User: What surface of the target does this nanobody cover? The target is a bacterial DNA polymerase beta domain-containing protein region.

Target sequence: MKTFNEIKKRLSEQKPILLKKYKVNRLGIFGSYVRGDQHQSSDLDVLIDYEDAPSLITLIELEYYLSEIVGVKVDLVTNKGIKPQLKDSIIKEVVYV

Starting nanobody: QVQLQESGGGLVAAGGSLRLSCAASGNTSSINKLGWYRQAPGKERELVASIFLLGLINYADSVKGRFTISRDNAKNTVYLAMASLKPEDTAVYYCAAMVFKFRGGSFSGGSAYEYWGQGTQVTVSS

Reply: It covers a largely helical face, where the target's Glu61 and Glu68 lie among Tyr22, Ile60, Tyr64 and Tyr65, and it reaches this face mainly through CDR2 and CDR3. Numbering is sequential along each chain, with no antibody scheme applied. All structures and outcomes here are computed, and none has been confirmed by experiment.

User: With the starting nanobody as the baseline, how does a candidate with F52V and S108K fare?

Reply: It ranks far worse, and no reliable complex is predicted. In the baseline, Phe52 of CDR2 lies against the target's Glu61, Tyr64, Tyr65 and Glu68, while Ser108 of CDR3 hydrogen-bonds to target Asp75. Valine may be too small to replace the ring, though the lysine could also be responsible.

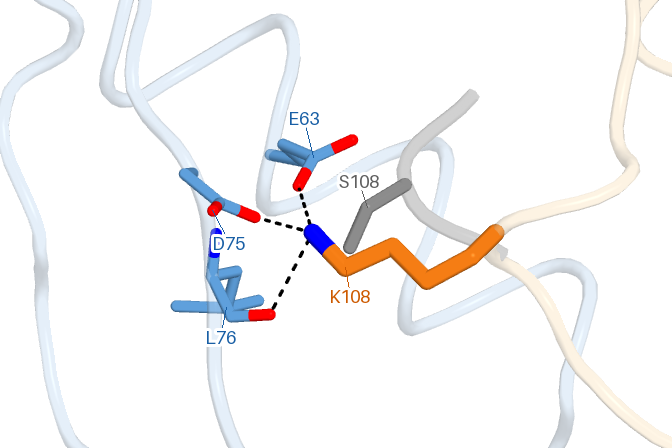
S108K is shown near target Glu63, Asp75 and Leu76, with the old side chain gray, the new one orange and target residues blue. Here and below, any dashes link polar atoms that lie close in one sampled model; a bond that most other predictions lack is treated as absent in the text.

User: What about S50R with L56M, both in CDR2?

Reply: Predicted affinity falls sharply. The binder's Ser50 normally hydrogen-bonds to target Glu68, and its Leu56 rests on target Ile17, Tyr22 and Tyr65. Arginine complements glutamate in charge but may not fit a serine's space. Without a dependable model of this complex, that remains a guess.

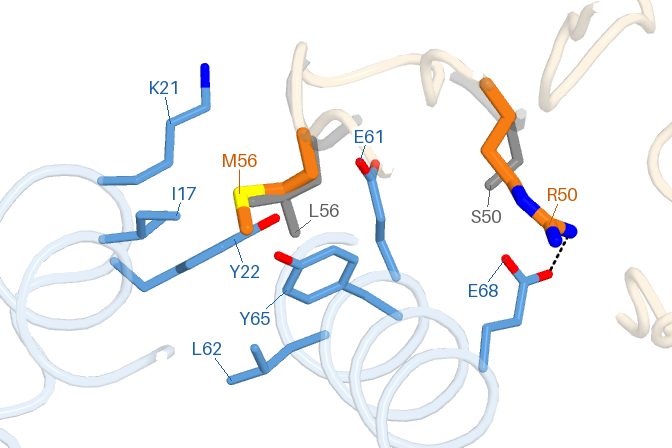
L56M and S50R are shown with target residues including Tyr22, Tyr65 and Glu68.

User: And K33G with L53S?

Reply: The modelled interaction gets weaker. Glycine removes the salt bridge from Lys33 in CDR1 to target Glu68, and CDR3's Phe100 and Phe102 lose some packing. Ser53 in CDR2 keeps the backbone hydrogen bond to target Glu61 and adds a side-chain bond. The missing salt bridge plausibly outweighs that gain.

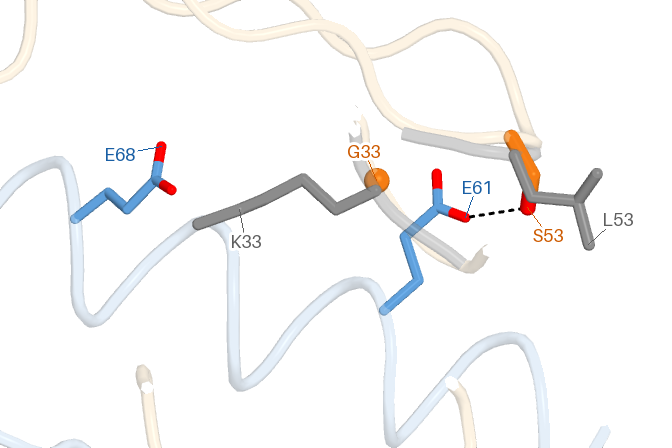
L53S and K33G are shown with target Glu61 and Glu68.

User: How do F52I and L53F do together?

Reply: They are predicted to weaken binding greatly, leaving the nanobody's placement uncertain. Isoleucine lacks the flat ring that Phe52 sets against the target's Tyr64 and Tyr65, and a bulkier residue 53 might disturb its backbone bond to target Glu61. Either could explain the result.

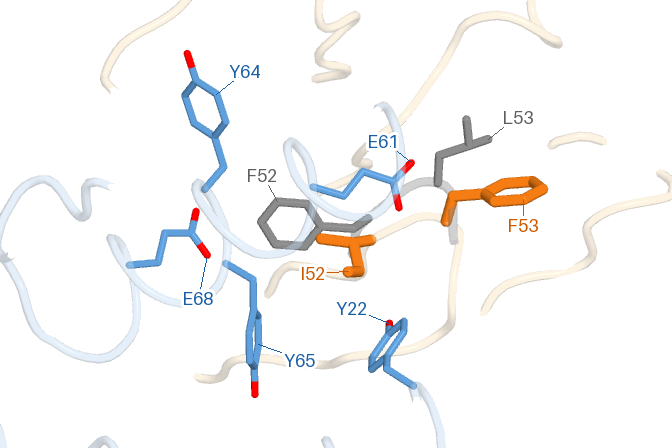
F52I and L53F are shown with target Tyr22, Glu61, Tyr64, Tyr65 and Glu68.

User: What happens with S50I and G55S?

Reply: Predicted affinity is much lower, and no trustworthy arrangement emerges. Isoleucine cannot make Ser50's hydrogen bond to target Glu68. The binder's Gly55 only grazes target Lys21, but glycine allows unusual backbone angles, so replacing it could also strain CDR2.

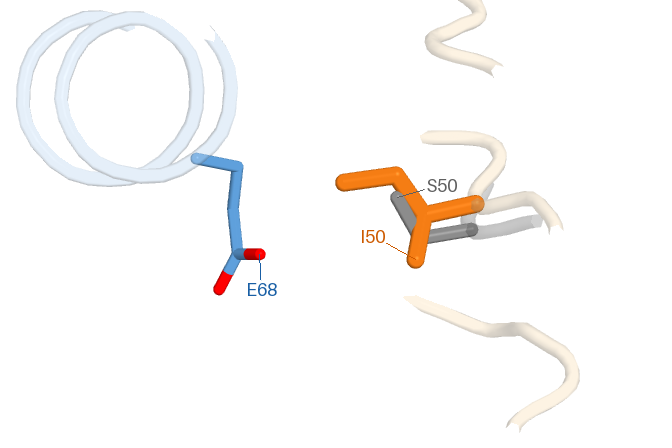
S50I is shown beside target Glu68.

User: What about F107N and A112M in CDR3?

Reply: The candidate ranks about the same, so the baseline stays. Asn107 gives up the phenylalanine's contacts with the target's Leu56, Leu59, Ile60 and Leu76, while Met112 touches target Tyr64 as alanine does. That hydrophobic patch seems to contribute little, unless the methionine compensates.

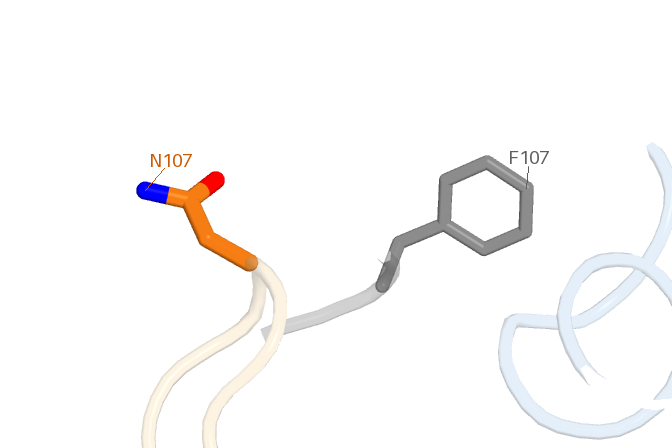
F107N is shown with the old binder laid onto the new pose and no target residue close enough to draw.

User: And F107P with E114T?

Reply: Predicted affinity is essentially unchanged. Pro107 still reaches the target's Leu56 and Ile60 but loses Leu59 and Leu76. Binder position 114 has no lasting contact with either side chain. This again suggests that position 107 can do without its ring.

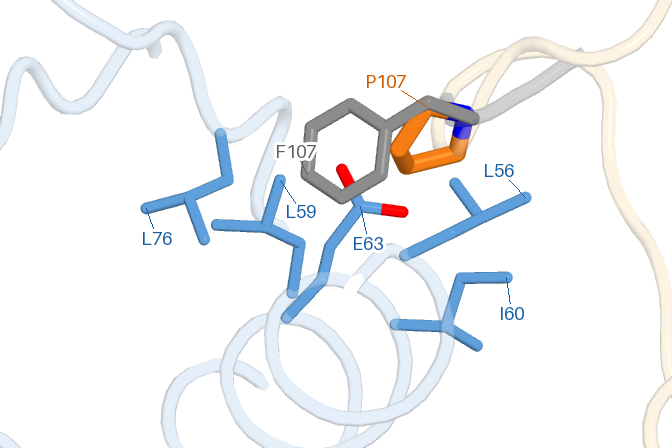
F107P is shown with target Leu56, Leu59, Ile60, Glu63 and Leu76.

User: How does N32K with I57V fare?

Reply: It ranks far worse, with no credible docking. The binder's Asn32 in CDR1 and Ile57 in CDR2 merely brush target Glu61 and Tyr65, respectively, so these contacts do not explain the drop.

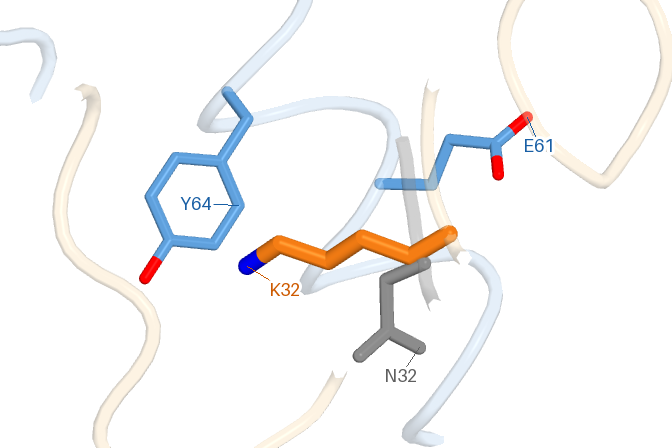
N32K is shown with target Glu61 and Tyr64.

User: What do N32G and N58R do?

Reply: The modelled interaction gets much weaker, and the complex is too uncertain to inspect. Asn58 in CDR2 normally hydrogen-bonds to target Glu68 and leans on Ile69. A long, charged arginine may suit that partly hydrophobic spot poorly, or glycine may loosen CDR1.

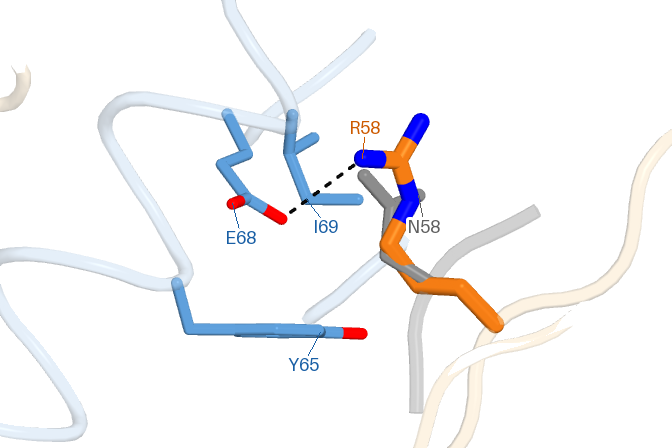
N58R is shown with target Tyr65, Glu68 and Ile69.

User: And N58L with F102W?

Reply: Predicted affinity drops steeply, again without a reliable structure. Leucine cannot keep Asn58's hydrogen bond to target Glu68, and tryptophan may crowd the spot where CDR3's Phe102 meets the target's Leu56 and Ile60. The two effects cannot be separated.

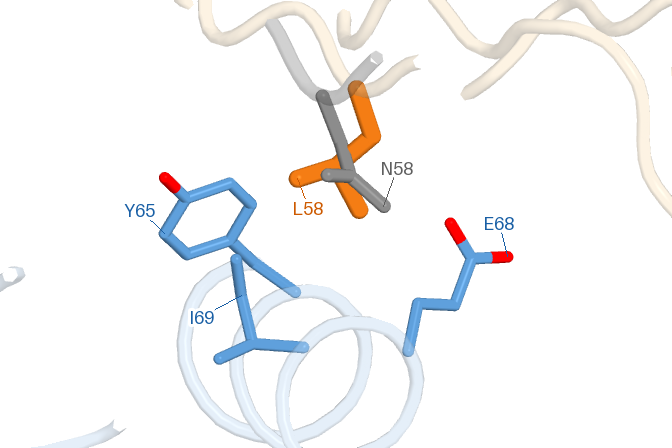
N58L is shown with target Tyr65, Glu68 and Ile69.

User: What about L54S with F107R?

Reply: Predicted affinity rises, and this candidate becomes the baseline. In CDR2, Leu54 lies against target Thr58 and Glu61, with a backbone bond to the latter. Ser54 instead hydrogen-bonds to target Tyr22 and Glu61, and through its backbone to Lys21. Arg107 trades hydrophobic contacts for a salt bridge with target Asp75. Both put polar groups beside polar partners, so either may account for the gain.

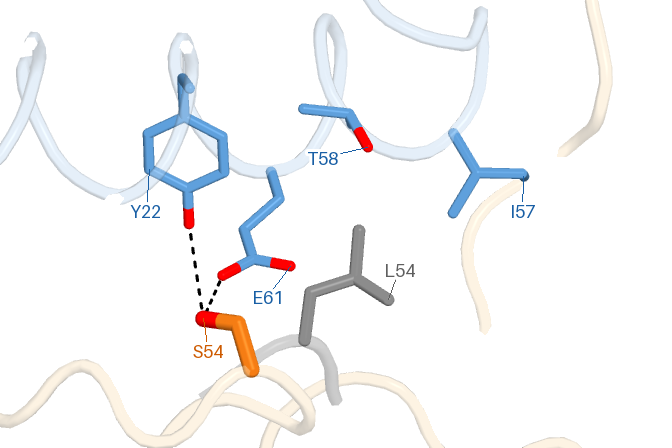
L54S is shown with target Tyr22, Ile57, Thr58 and Glu61.

User: From there, how do L56R and S106T do?

Reply: They are predicted to weaken binding substantially. The binder's Arg56 keeps the leucine's contacts with target Ile17 and Tyr65 but loses Lys21 and Tyr22, and Ser54 loses its bond to Tyr22. In CDR3, Thr106 touches target Lys83, where serine only skims Gly81, and Arg103 ends up near target Lys73, a like charge. Charge in the hydrophobic site at 56 is a likely cost.

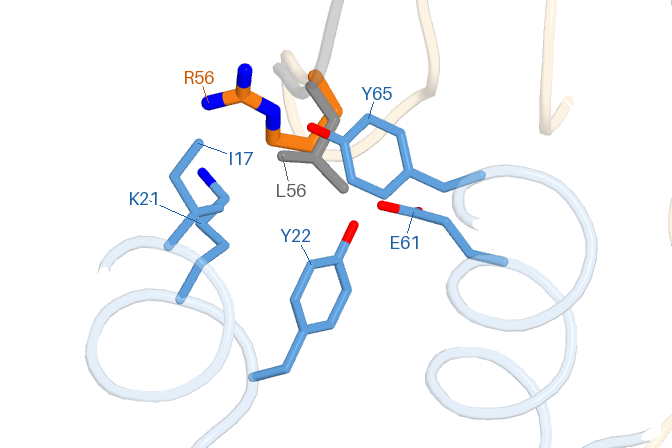
L56R is shown with target Ile17, Lys21, Tyr22, Glu61 and Tyr65.

User: And R103Y with S111T?

Reply: The modelled interaction holds about level, and the baseline stays. Neither new CDR3 residue has a persistent target contact, and the old ones have little to lose. The binder's Arg107 gains contacts with target Leu59, Ile60 and Leu76, while Ala112 loses a backbone bond to target Tyr64, perhaps an even trade.

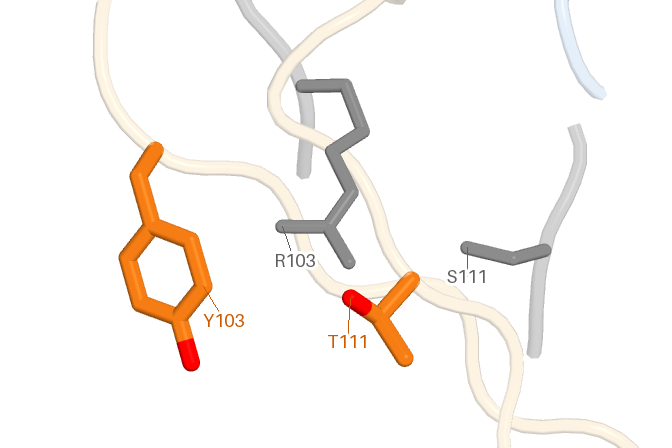
S111T and R103Y are shown with the old binder laid onto the new pose and no target residue close enough to draw.

User: What happens with I57L and F102V?

Reply: There is no real change in predicted affinity, so neither is kept. The binder's Leu57, like its isoleucine, hardly reaches target Tyr65. Val102 preserves the phenylalanine's contacts with the target's Leu56 and Ile57, suggesting that a smaller hydrophobic group is enough there.

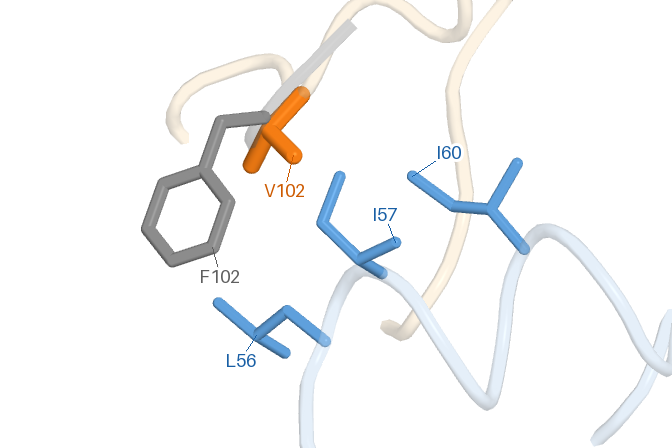
F102V is shown with target Leu56, Ile57 and Ile60.

User: How about L53S with L56F?

Reply: This candidate ranks better and becomes the baseline. The binder's Leu53 has no steady contact in the previous baseline, whereas Ser53 bonds to target Glu61 through both backbone and side chain. Phe56 leaves target Ile17 and Lys21 to nestle among Tyr22, Thr58, Glu61, Leu62 and Tyr65, with a backbone bond to Tyr22. The nanobody shifts, and its Asn32 now also bonds to Glu61. Fuller packing and more partners for that glutamate may both help.

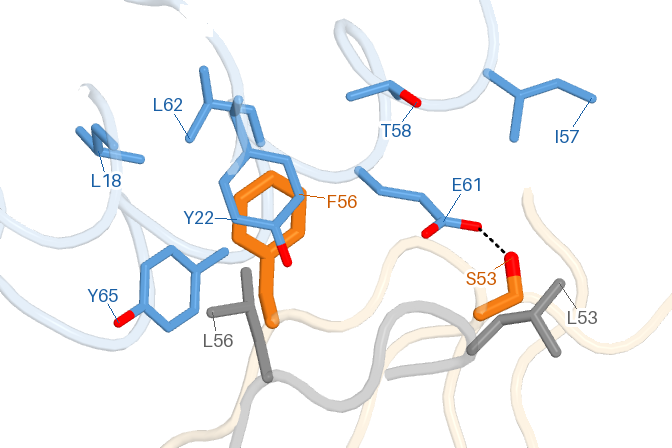
L56F and L53S are shown with target residues including Tyr22, Thr58, Glu61, Leu62 and Tyr65.

User: What do F52Y and N58F do?

Reply: They are predicted to strengthen binding, and both join the baseline. The binder's Tyr52 retains the phenylalanine's packing and adds a hydrogen bond to target Glu68. Phe58 gives up the asparagine's bond to Glu68 but lays its ring against target Tyr65, Glu68 and Ile69. Framework Leu47 also touches Glu68. The tyrosine may take over the polar job, freeing position 58 for packing.

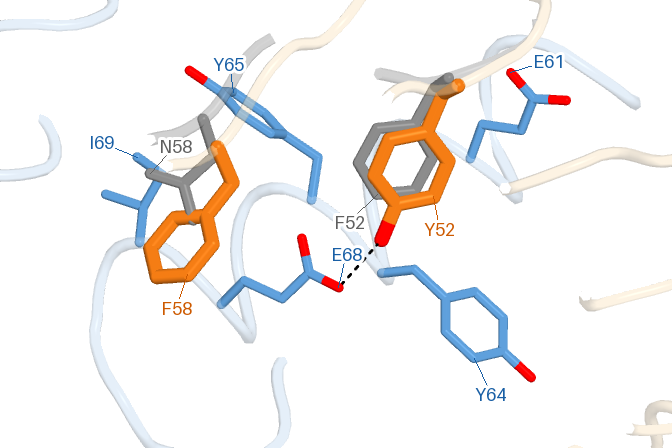
F52Y and N58F are shown with target Glu61, Tyr64, Tyr65, Glu68 and Ile69.

User: And Y52F with S53L?

Reply: Predicted affinity is lower. These reversions remove the binder's hydroxyl bonds to target Glu68 and Glu61, though the ring packing at 52 and the backbone bond at 53 survive. Phe102 also loses target Ile60. At least one hydroxyl appears to matter.

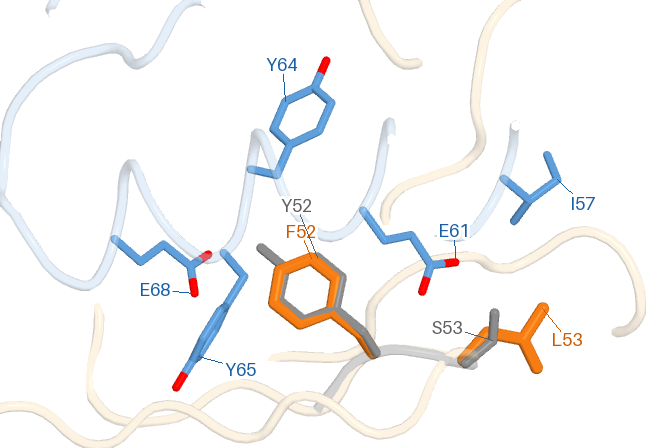
Y52F and S53L are shown with target Ile57, Glu61, Tyr64, Tyr65 and Glu68.

User: What about F56M with F100Y?

Reply: The modelled interaction gets far weaker. The binder's Met56 lies toward target Ile17 and Lys21, keeping Tyr22 and Tyr65 but losing Thr58, Glu61 and Leu62. Ser54 loses target Thr58 too. In CDR3, Tyr100 keeps the phenylalanine's contacts with target Ile60, Glu61 and Tyr64. Losing the ring at 56 is the more visible cause, though the added hydroxyl could contribute.

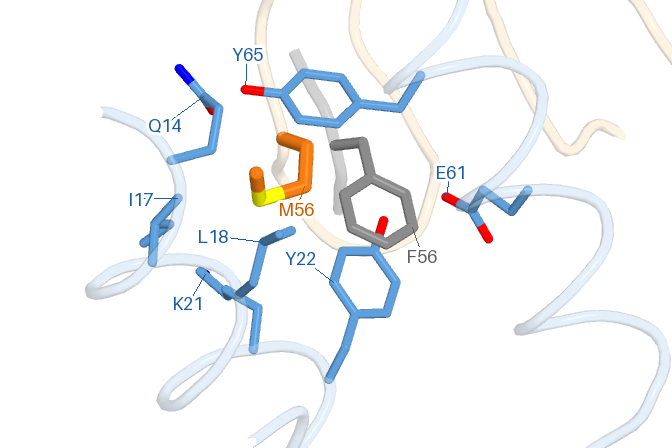
F56M is shown with target residues including Ile17, Lys21, Tyr22, Glu61 and Tyr65.

User: Which design is best overall?

Reply: The one carrying F52Y, L53S, L54S, L56F, N58F and F107R. It ranks far better than the start, and its interface is predicted with confidence.

Final sequence: QVQLQESGGGLVAAGGSLRLSCAASGNTSSINKLGWYRQAPGKERELVASIYSSGFIFYADSVKGRFTISRDNAKNTVYLAMASLKPEDTAVYYCAAMVFKFRGGSRSGGSAYEYWGQGTQVTVSS

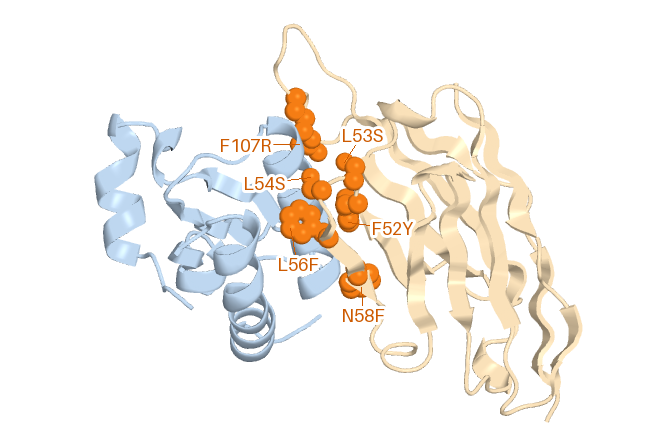
The final complex is shown with the target pale blue, the binder pale orange and side chains that differ from the start as orange spheres.

User: So what does this target want from a binder?

Reply: The predictions favor hydrogen-bond donors around its exposed glutamates and aromatic rings against the neighboring helical surface, mostly supplied by CDR2. Target Glu61 is met by the binder's Asn32, Ser53 and Ser54, and target Glu68 by Lys33, Ser50 and Tyr52. Binder rings at 52, 56 and 58 surround target Tyr65, with Phe56 reaching Leu62 and Phe58 reaching Ile69. The binder's Met98 and Phe100 cover target Tyr64, a hydrophobic residue at 102 meets target Ile57, and framework Asp61 pairs with target Arg10. Binder positions 103, 107, 111, 112 and 114 look more tolerant.

Because the mutations come in pairs, individual effects remain inferences. Still, the predictions argue against aliphatic replacements at 52, bulky residues at 50, arginine or methionine at 56, arginine or leucine at 58, and replacing Asn32 or Lys33.